The target was a DUF2249 domain-containing protein from Halorhabdus, possibly a single domain of it, with the sequence: MPTTTLDLRDVPPPERHPKIHDAFENLESGEALQIVNDHEPKPLFYEFQAEVESFDADRYEVERRGDGEFLATLPKK

The starting binder was a nanobody (VHH), with the sequence: QVQLVESGGGLVQAGGSLRLSCAASERNLSSYSIGWFRQAPGKEREFVAAIDWRFGITDYADSVKGRFTISRDNNKNTISLQMNSLKPEDTAVYYCAAAHVLANPTRESYYIHWGQGTQVTVSS

Modelled complex:
């Protein structure tokens, strides 16, 4: 599954929302956006599930890589 | 601009309960997480609990899990912290604060609006 990575750890929180949505919108069908974050971004999953019809919620994944590093994978239908 | 006002602090015996409230002035809090922090004398301010306004997702410090419950009331525009089984080490000034919903809710530096604090004293 082709994946584009977006590292948000040094991005100010108000700027994160538009960067995530822009990156996801630019994906082709069958691709995924991988977000590198400093915490598990629980509200993000619910926002995408509610607002983004092309988000494949069933294949959403979160992986903790170590202290302060979380990878969330948002697949596009 | 969000203004936050805490209430409900006081003196309570160990093992007792208190309910803190945080009243917010902003009409639309859907882009915010609201958190409680506390500062005991001579200690750094520490995270207690947080809730995102839109979905109600909660986070708790390990030291309070199972004893404290954070909740929101959209109709009254308030956040509450129910504190049960209180211990002397819970004695502190408790602050309500707001951060953007995509910030790490446990990190004090992301909180941009702060209340004035309410004192909680737990006697043994």

The site comprised two helical stretches of the target and a nearby loop. One stretch supplied Pro13, Pro14, Arg16, His17 and Ile20, the other Lys42, Pro43, Leu44, Tyr46, Glu47 and Glu51, and the loop Asp38 and His39. The nanobody met this surface with its CDR2 and CDR3 loops. Numbering is sequential along each chain and follows no antibody scheme.

All structures and binding outcomes here were computed, not measured. Each design made one substitution in the best binder so far, called the reference, and was compared with it.

The first design changed isoleucine 57 to threonine in CDR2, where the isoleucine lay against the target's Lys42 and Tyr46. Placed in the reference, this substitution shifted predicted binding favorably. Threonine kept both contacts, and the backbone of the binder's neighboring Thr58 gained a hydrogen bond to Lys42. A smaller, more polar side chain may have let the strand settle against the lysine. This design became the reference.

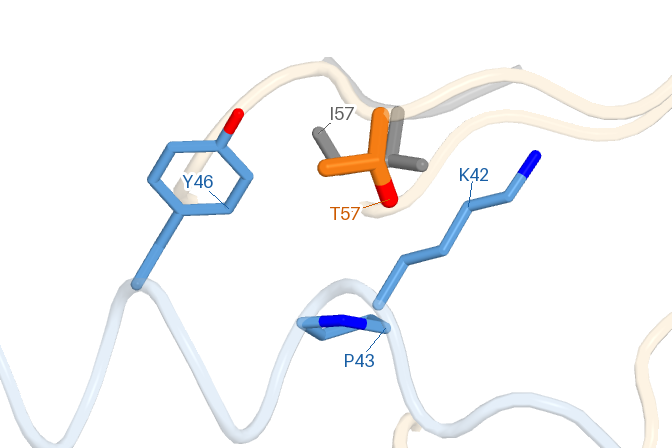
Isoleucine 57 to threonine, with the old side chain in gray, the new one in orange, and the target's Lys42, Pro43 and Tyr46 in blue. The close-ups each come from a single predicted structure, whose polar contacts are dashed; the description keeps to bonds found in a majority of the models.

In CDR3, Pro105 rested on the target's His39. The modelled interaction suffered badly when proline 105 was changed to tyrosine, and no reliable placement of the binder emerged. With no new contacts to inspect, the cause was uncertain, but proline restricts the backbone, and a bulky, freely rotating tyrosine may have disturbed the loop's shape. Proline stayed.

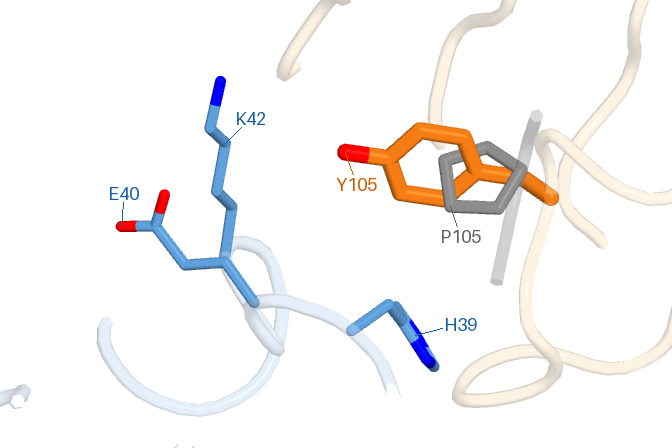
Proline 105 to tyrosine, near the target's His39, Glu40 and Lys42.

The next substitution was arginine 54 to tyrosine, at a CDR2 position that formed a salt bridge with the target's Glu51. According to the model, it likely diminished binding by a large margin, and the arrangement of the complex became uncertain. Tyrosine can donate a hydrogen bond but carries no positive charge, so the loss of the ion pair was a plausible cause. The arginine was kept.

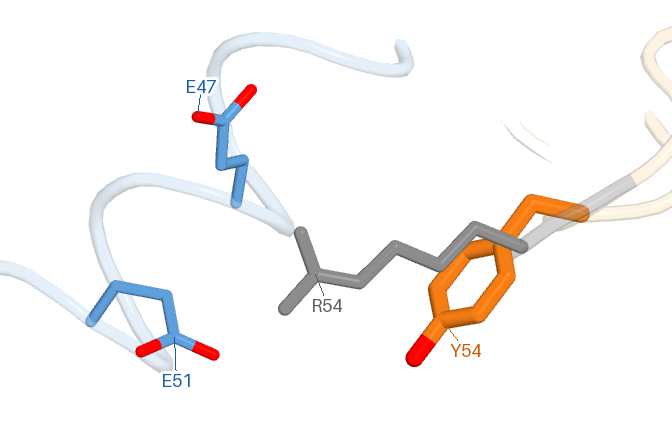
Arginine 54 to tyrosine, with the target's Glu47 and Glu51.

CDR2 also held a salt bridge of the opposite polarity, between its Asp59 and the target's Lys42. Changing aspartate 59 to glutamine was predicted to lower binding sharply. Again the model could not dock the binder with confidence. Glutamine is polar, but it is neutral and longer than aspartate, which suggested that the lysine needed a negative charge at the right distance. The reference was unchanged.

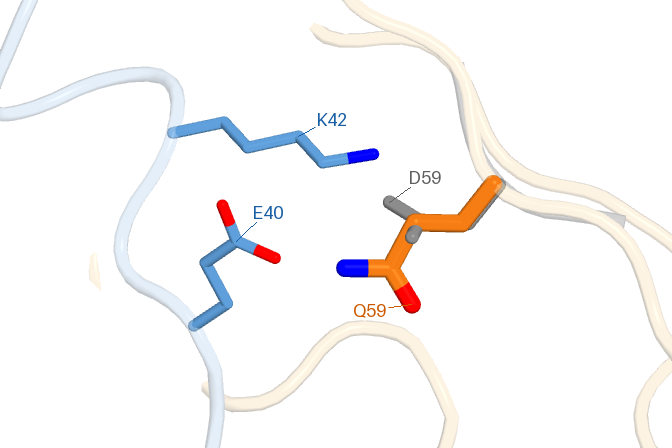
Aspartate 59 to glutamine, beside the target's Glu40 and Lys42.

Tyr110 in CDR3 leaned on the target's Pro13. With tyrosine 110 changed to glutamate, predicted binding went up. The contact with Pro13 disappeared, and the new carboxylate sat near the target's Asp38, a like charge that would normally repel it. These contacts did not explain the gain. Glu110 was carried forward with Thr57 in the new reference.

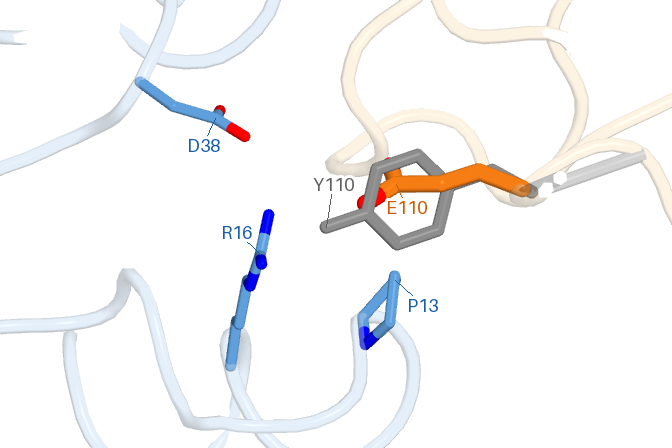
Tyrosine 110 to glutamate, with the target's Pro13, Arg16 and Asp38.

Back in CDR2, threonine 57 to valine altered the side chain lying on the target's Lys42 and Tyr46. This shifted computed binding unfavorably. Valine touched the same residues, but the backbone hydrogen bond from the binder's Thr58 to Lys42 was lost. Valine has nearly the shape of threonine, with a methyl in place of the hydroxyl, so the comparison pointed to the hydroxyl, more than size alone, as the useful feature. Threonine stayed.

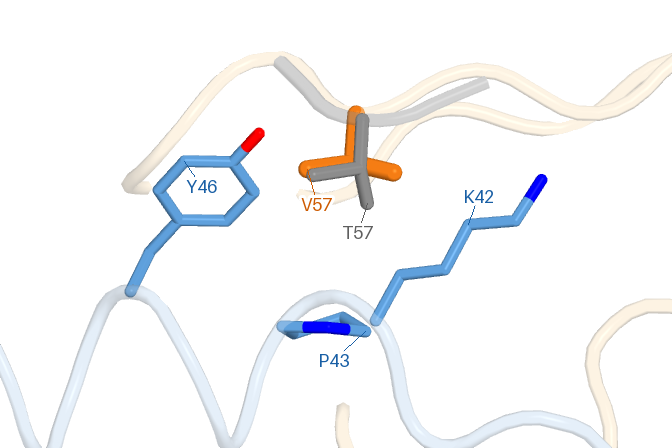
Threonine 57 to valine, against the target's Lys42, Pro43 and Tyr46.

Threonine 57 to histidine placed a polar ring at the same spot beside Lys42 and Tyr46. The predicted interaction with the target suffered greatly. Histidine still reached both residues, yet the Thr58 hydrogen bond was again missing. Polarity alone seemed insufficient: of the side chains tried here, only the small, hydroxyl-bearing threonine supported that bond, and it was retained.

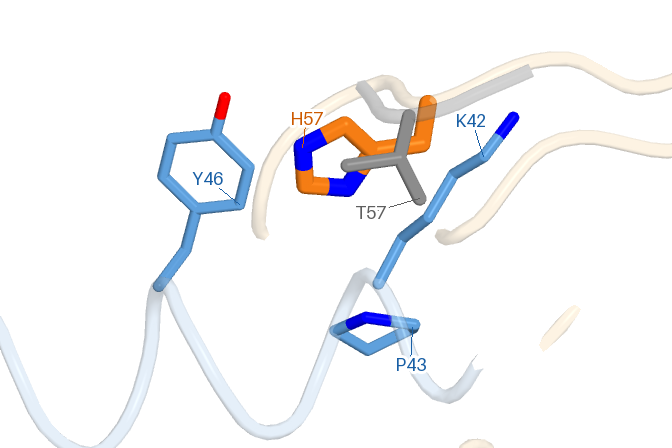
Threonine 57 to histidine, with the target's Lys42, Pro43 and Tyr46.

His100 in CDR3 covered the target's Pro13 and Pro14. From what the model said, histidine 100 to valine likely had little effect on binding. Valine touched both prolines. Elsewhere, the binder's Asn104 gained a hydrogen bond to Asp38, while its Glu110 met Pro13 and formed a salt bridge with Arg16. The extra contacts brought no clear advantage, and the prolines apparently did not require histidine's ring. The reference stood.

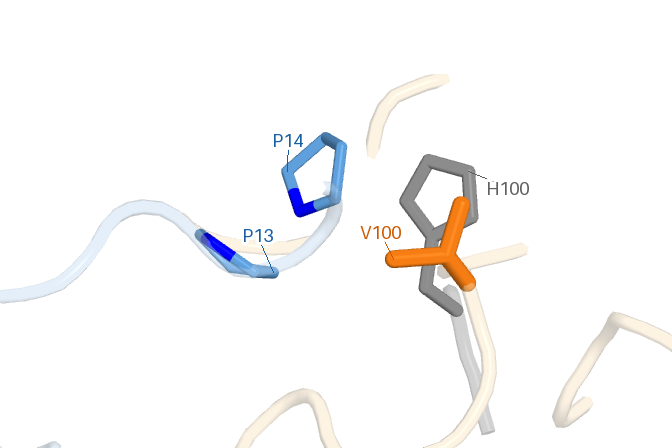
Histidine 100 to valine, over the target's Pro13 and Pro14.

Further along CDR3, Asn104 lay against the target's Asp38 and His39. Changing asparagine 104 to serine was expected to lower binding substantially. Serine kept the contact with His39 but no longer reached Asp38. The longer amide probably fitted this loop of the target better, and it may also have helped to hold CDR3 in shape. Asparagine was kept.

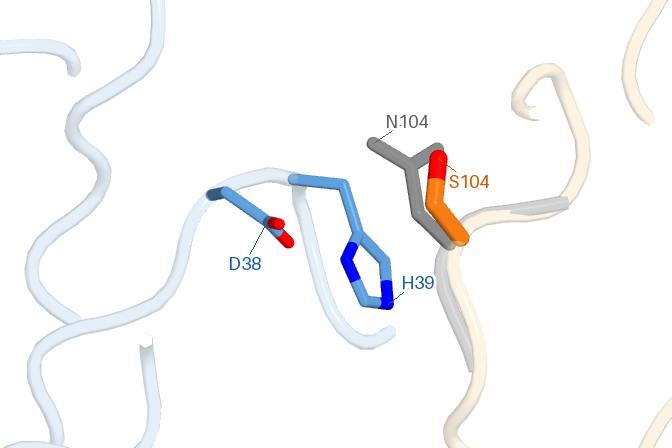
Asparagine 104 to serine, next to the target's Asp38 and His39.

The binder's Ala103 touched the target's Pro13 and made a backbone hydrogen bond to His39. With alanine 103 changed to proline, modelled binding went down steeply. The hydrogen bond survived, but the binder shifted on the target and the Pro13 contact vanished. The binder's Val101 also came off Pro43, its Leu102 stopped packing against Arg16, and its Glu110 moved away from Asp38. Proline's ring probably forced a backbone shape that fitted the site poorly. Alanine remained.

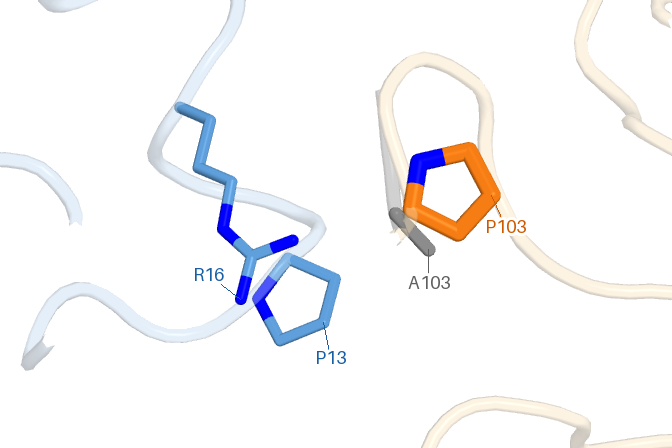
Alanine 103 to proline, with the target's Pro13 and Arg16.

Aspartate 52 to glutamine changed a CDR2 residue that sat against the target's Pro43. In the reference, it moved predicted binding in the unfavorable direction. Glutamine still touched Pro43, and the design gained the same Asn104 and Glu110 contacts seen with Val100. Those contacts did not account for the decline, though aspartate's short length or charge may have mattered within the loop. The substitution was dropped.

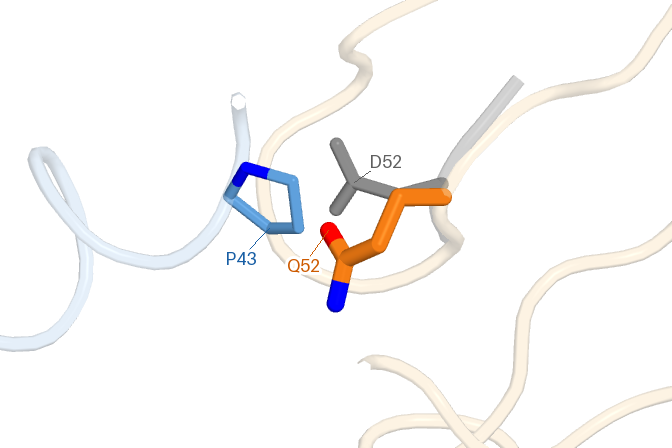
Aspartate 52 to glutamine, beside the target's Pro43.

Histidine 100 to tyrosine put a larger ring on the CDR3 residue facing the target's Pro13 and Pro14. The computed interaction was essentially unaffected. Tyrosine lay on both prolines, as histidine and valine had. Aromatic rings often stack well on proline, but this patch seemed to offer no reward for extra surface. His100 stayed in the reference.

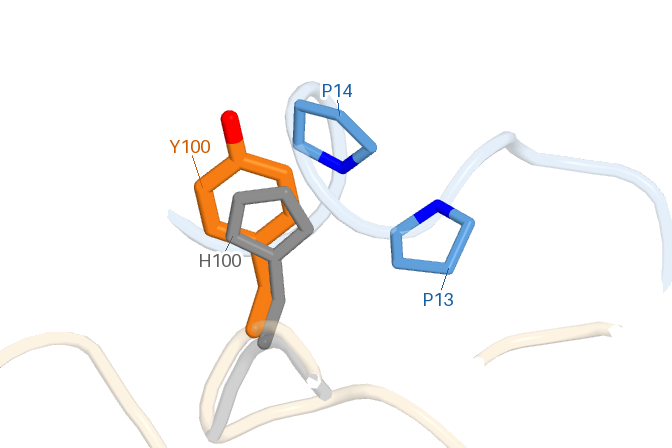
Histidine 100 to tyrosine, over the target's Pro13 and Pro14.

The adjacent CDR3 residue, Val101, touched the target's Pro43. By the model's account, valine 101 to tyrosine likely enhanced binding, and by a large margin. Tyrosine kept the Pro43 contact, lay against Glu47, and formed hydrogen bonds to both His17 and Glu47. The binder's Glu110 also no longer sat close to Asp38. The ring apparently carried its hydroxyl far enough to link the two helical stretches of the site, which valine could not do. This design became the reference.

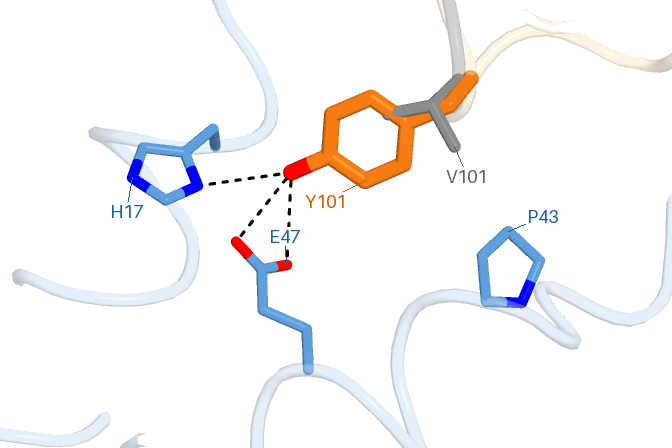
Valine 101 to tyrosine, among the target's His17, Pro43 and Glu47.

In that reference, histidine 100 to aspartate brought a negative charge to the position over the target's Pro13 and Pro14. Introducing it was predicted to leave binding about intact. Aspartate touched only Pro13, and the binder's Glu110 was once more near Asp38. Since hydrophobic, aromatic and acidic replacements all fared alike, this side chain probably contributed little that was specific. Histidine was retained.

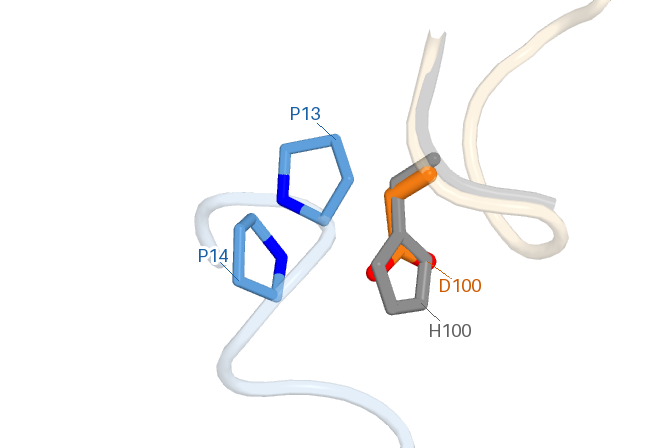
Histidine 100 to aspartate, with the target's Pro13 and Pro14.

Arg107 in CDR3 formed a salt bridge with the target's Asp38. With arginine 107 changed to valine, expected binding stayed put. Valine made no persistent contact with the target, so the bridge had been removed at no evident cost. An ion pair exposed to water can be worth little, because each partner is well solvated alone, and that may have applied here. The reference did not change.

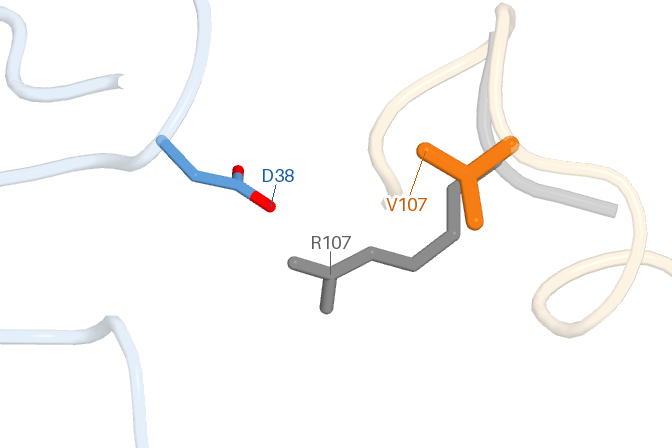
Arginine 107 to valine, near the target's Asp38.

Arginine 107 to glutamate reversed the charge of the residue paired with Asp38. This substitution left predicted binding roughly where it was. Glutamate had no lasting contact with the target either, and presumably could turn away from the like charge. Together, the two replacements suggested that this salt bridge was dispensable, although Arg107 stayed because neither improved on it.

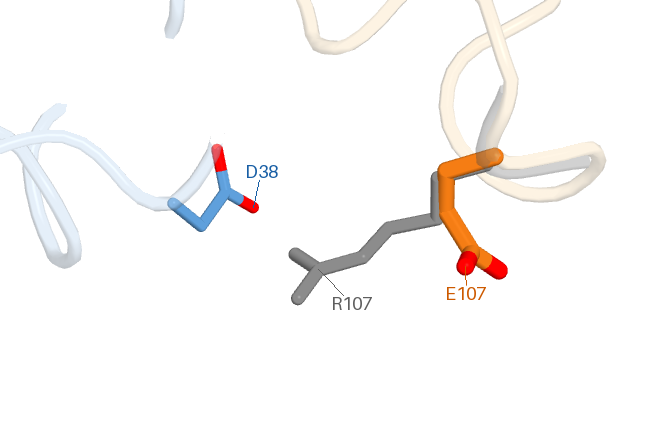
Arginine 107 to glutamate, with the target's Asp38.

Aspartate 52 to tryptophan placed the largest side chain at the CDR2 position touching the target's Pro43. The modelled interaction suffered. Tryptophan reached Glu47 as well as Pro43, but the binder's Phe55 exchanged its contact with Glu47 for one with Ala50, and its Leu102 lost a contact with Leu44. The indole seemed to gain its surface by displacing neighbors. Aspartate was kept.

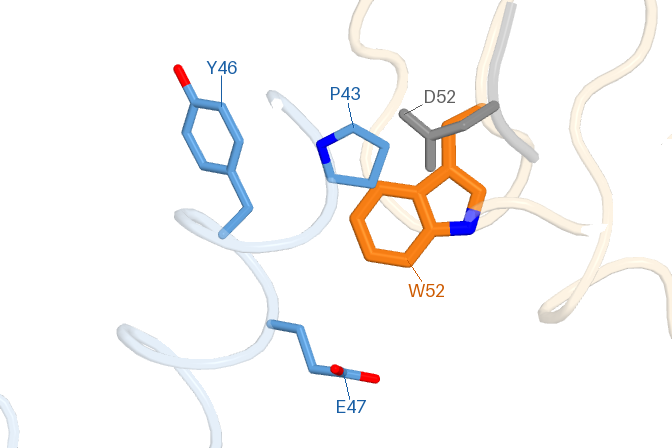
Aspartate 52 to tryptophan, with the target's Pro43, Tyr46 and Glu47.

Tyrosine 101 to isoleucine replaced the CDR3 residue that lay on the target's Pro43 and Glu47 and hydrogen bonded to His17 and Glu47. The model indicated that this likely diminished binding severely. Isoleucine touched only Pro43, as valine had, and the binder's Glu110 returned to the vicinity of Asp38. A branched aliphatic side chain apparently could not replace tyrosine's reach and hydrogen bonding, although the ring and the hydroxyl were never tested separately. Tyr101 remained.

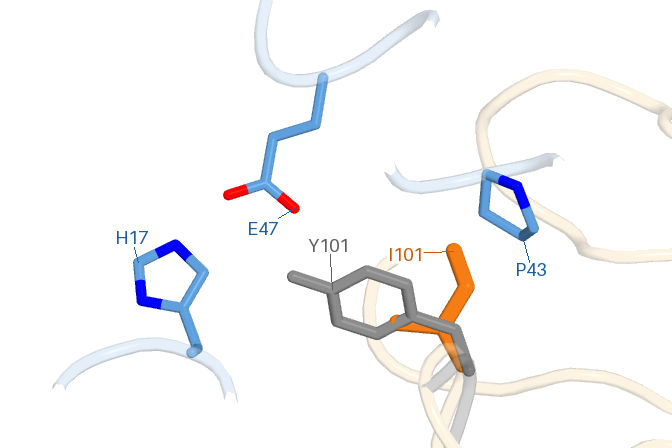
Tyrosine 101 to isoleucine, among the target's His17, Pro43 and Glu47.

Aspartate 52 to tyrosine set a different aromatic ring at the contact with the target's Pro43. It was predicted to lower binding. Tyrosine kept that contact, and the binder's Phe55 again picked up Ala50. Glutamine, tryptophan and tyrosine are all larger than aspartate and all neutral, so the position seemed to prefer small size, negative charge or both. The reference stood.

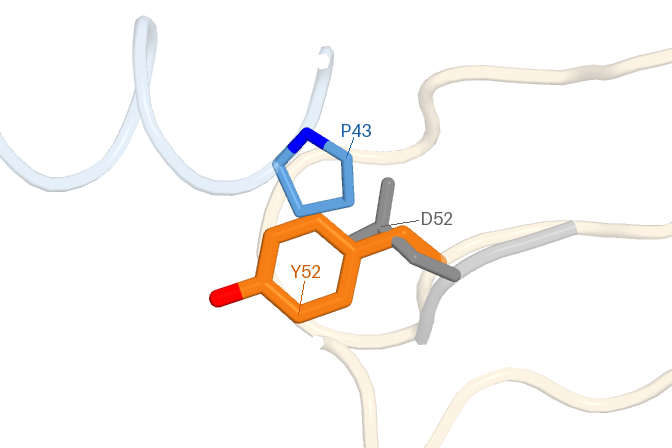
Aspartate 52 to tyrosine, beside the target's Pro43.

The best design overall combined isoleucine 57 to threonine, valine 101 to tyrosine and tyrosine 110 to glutamate. It was predicted to bind far better than the starting nanobody, and its interface was modelled with confidence. Its sequence was: QVQLVESGGGLVQAGGSLRLSCAASERNLSSYSIGWFRQAPGKEREFVAAIDWRFGTTDYADSVKGRFTISRDNNKNTISLQMNSLKPEDTAVYYCAAAHYLANPTRESEYIHWGQGTQVTVSS

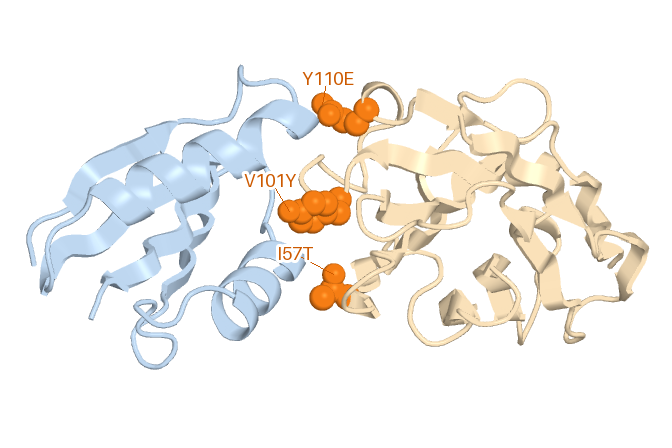
The final complex, with the target in pale blue, the binder in pale orange, and the side chains that differ from the start as orange spheres.

In CDR3, the predictions favored tyrosine at binder position 101, lying on the target's Pro43 and hydrogen bonding to His17 and Glu47. They also favored keeping Ala103, Asn104 and Pro105 along the target's loop at Asp38 and His39. In CDR2, they favored a positive side chain at 54 for Glu51, a negative one at 59 for Lys42, aspartate at 52, and threonine at 57, which accompanied the backbone hydrogen bond from Thr58 to Lys42. The binder's Phe55 and Leu102 provided further packing, but neither was varied.

Binder positions 100 and 107 tolerated every replacement tried, and glutamate was preferred to tyrosine at 110 despite having no steady target contact in the final model. The predictions argued against larger neutral residues at 52, neutralizing 54 or 59, hydrophobic or bulky residues at 57, branched aliphatic residues at 101, proline at 103, shortening 104 to serine, and trading the proline at 105 for a large aromatic ring.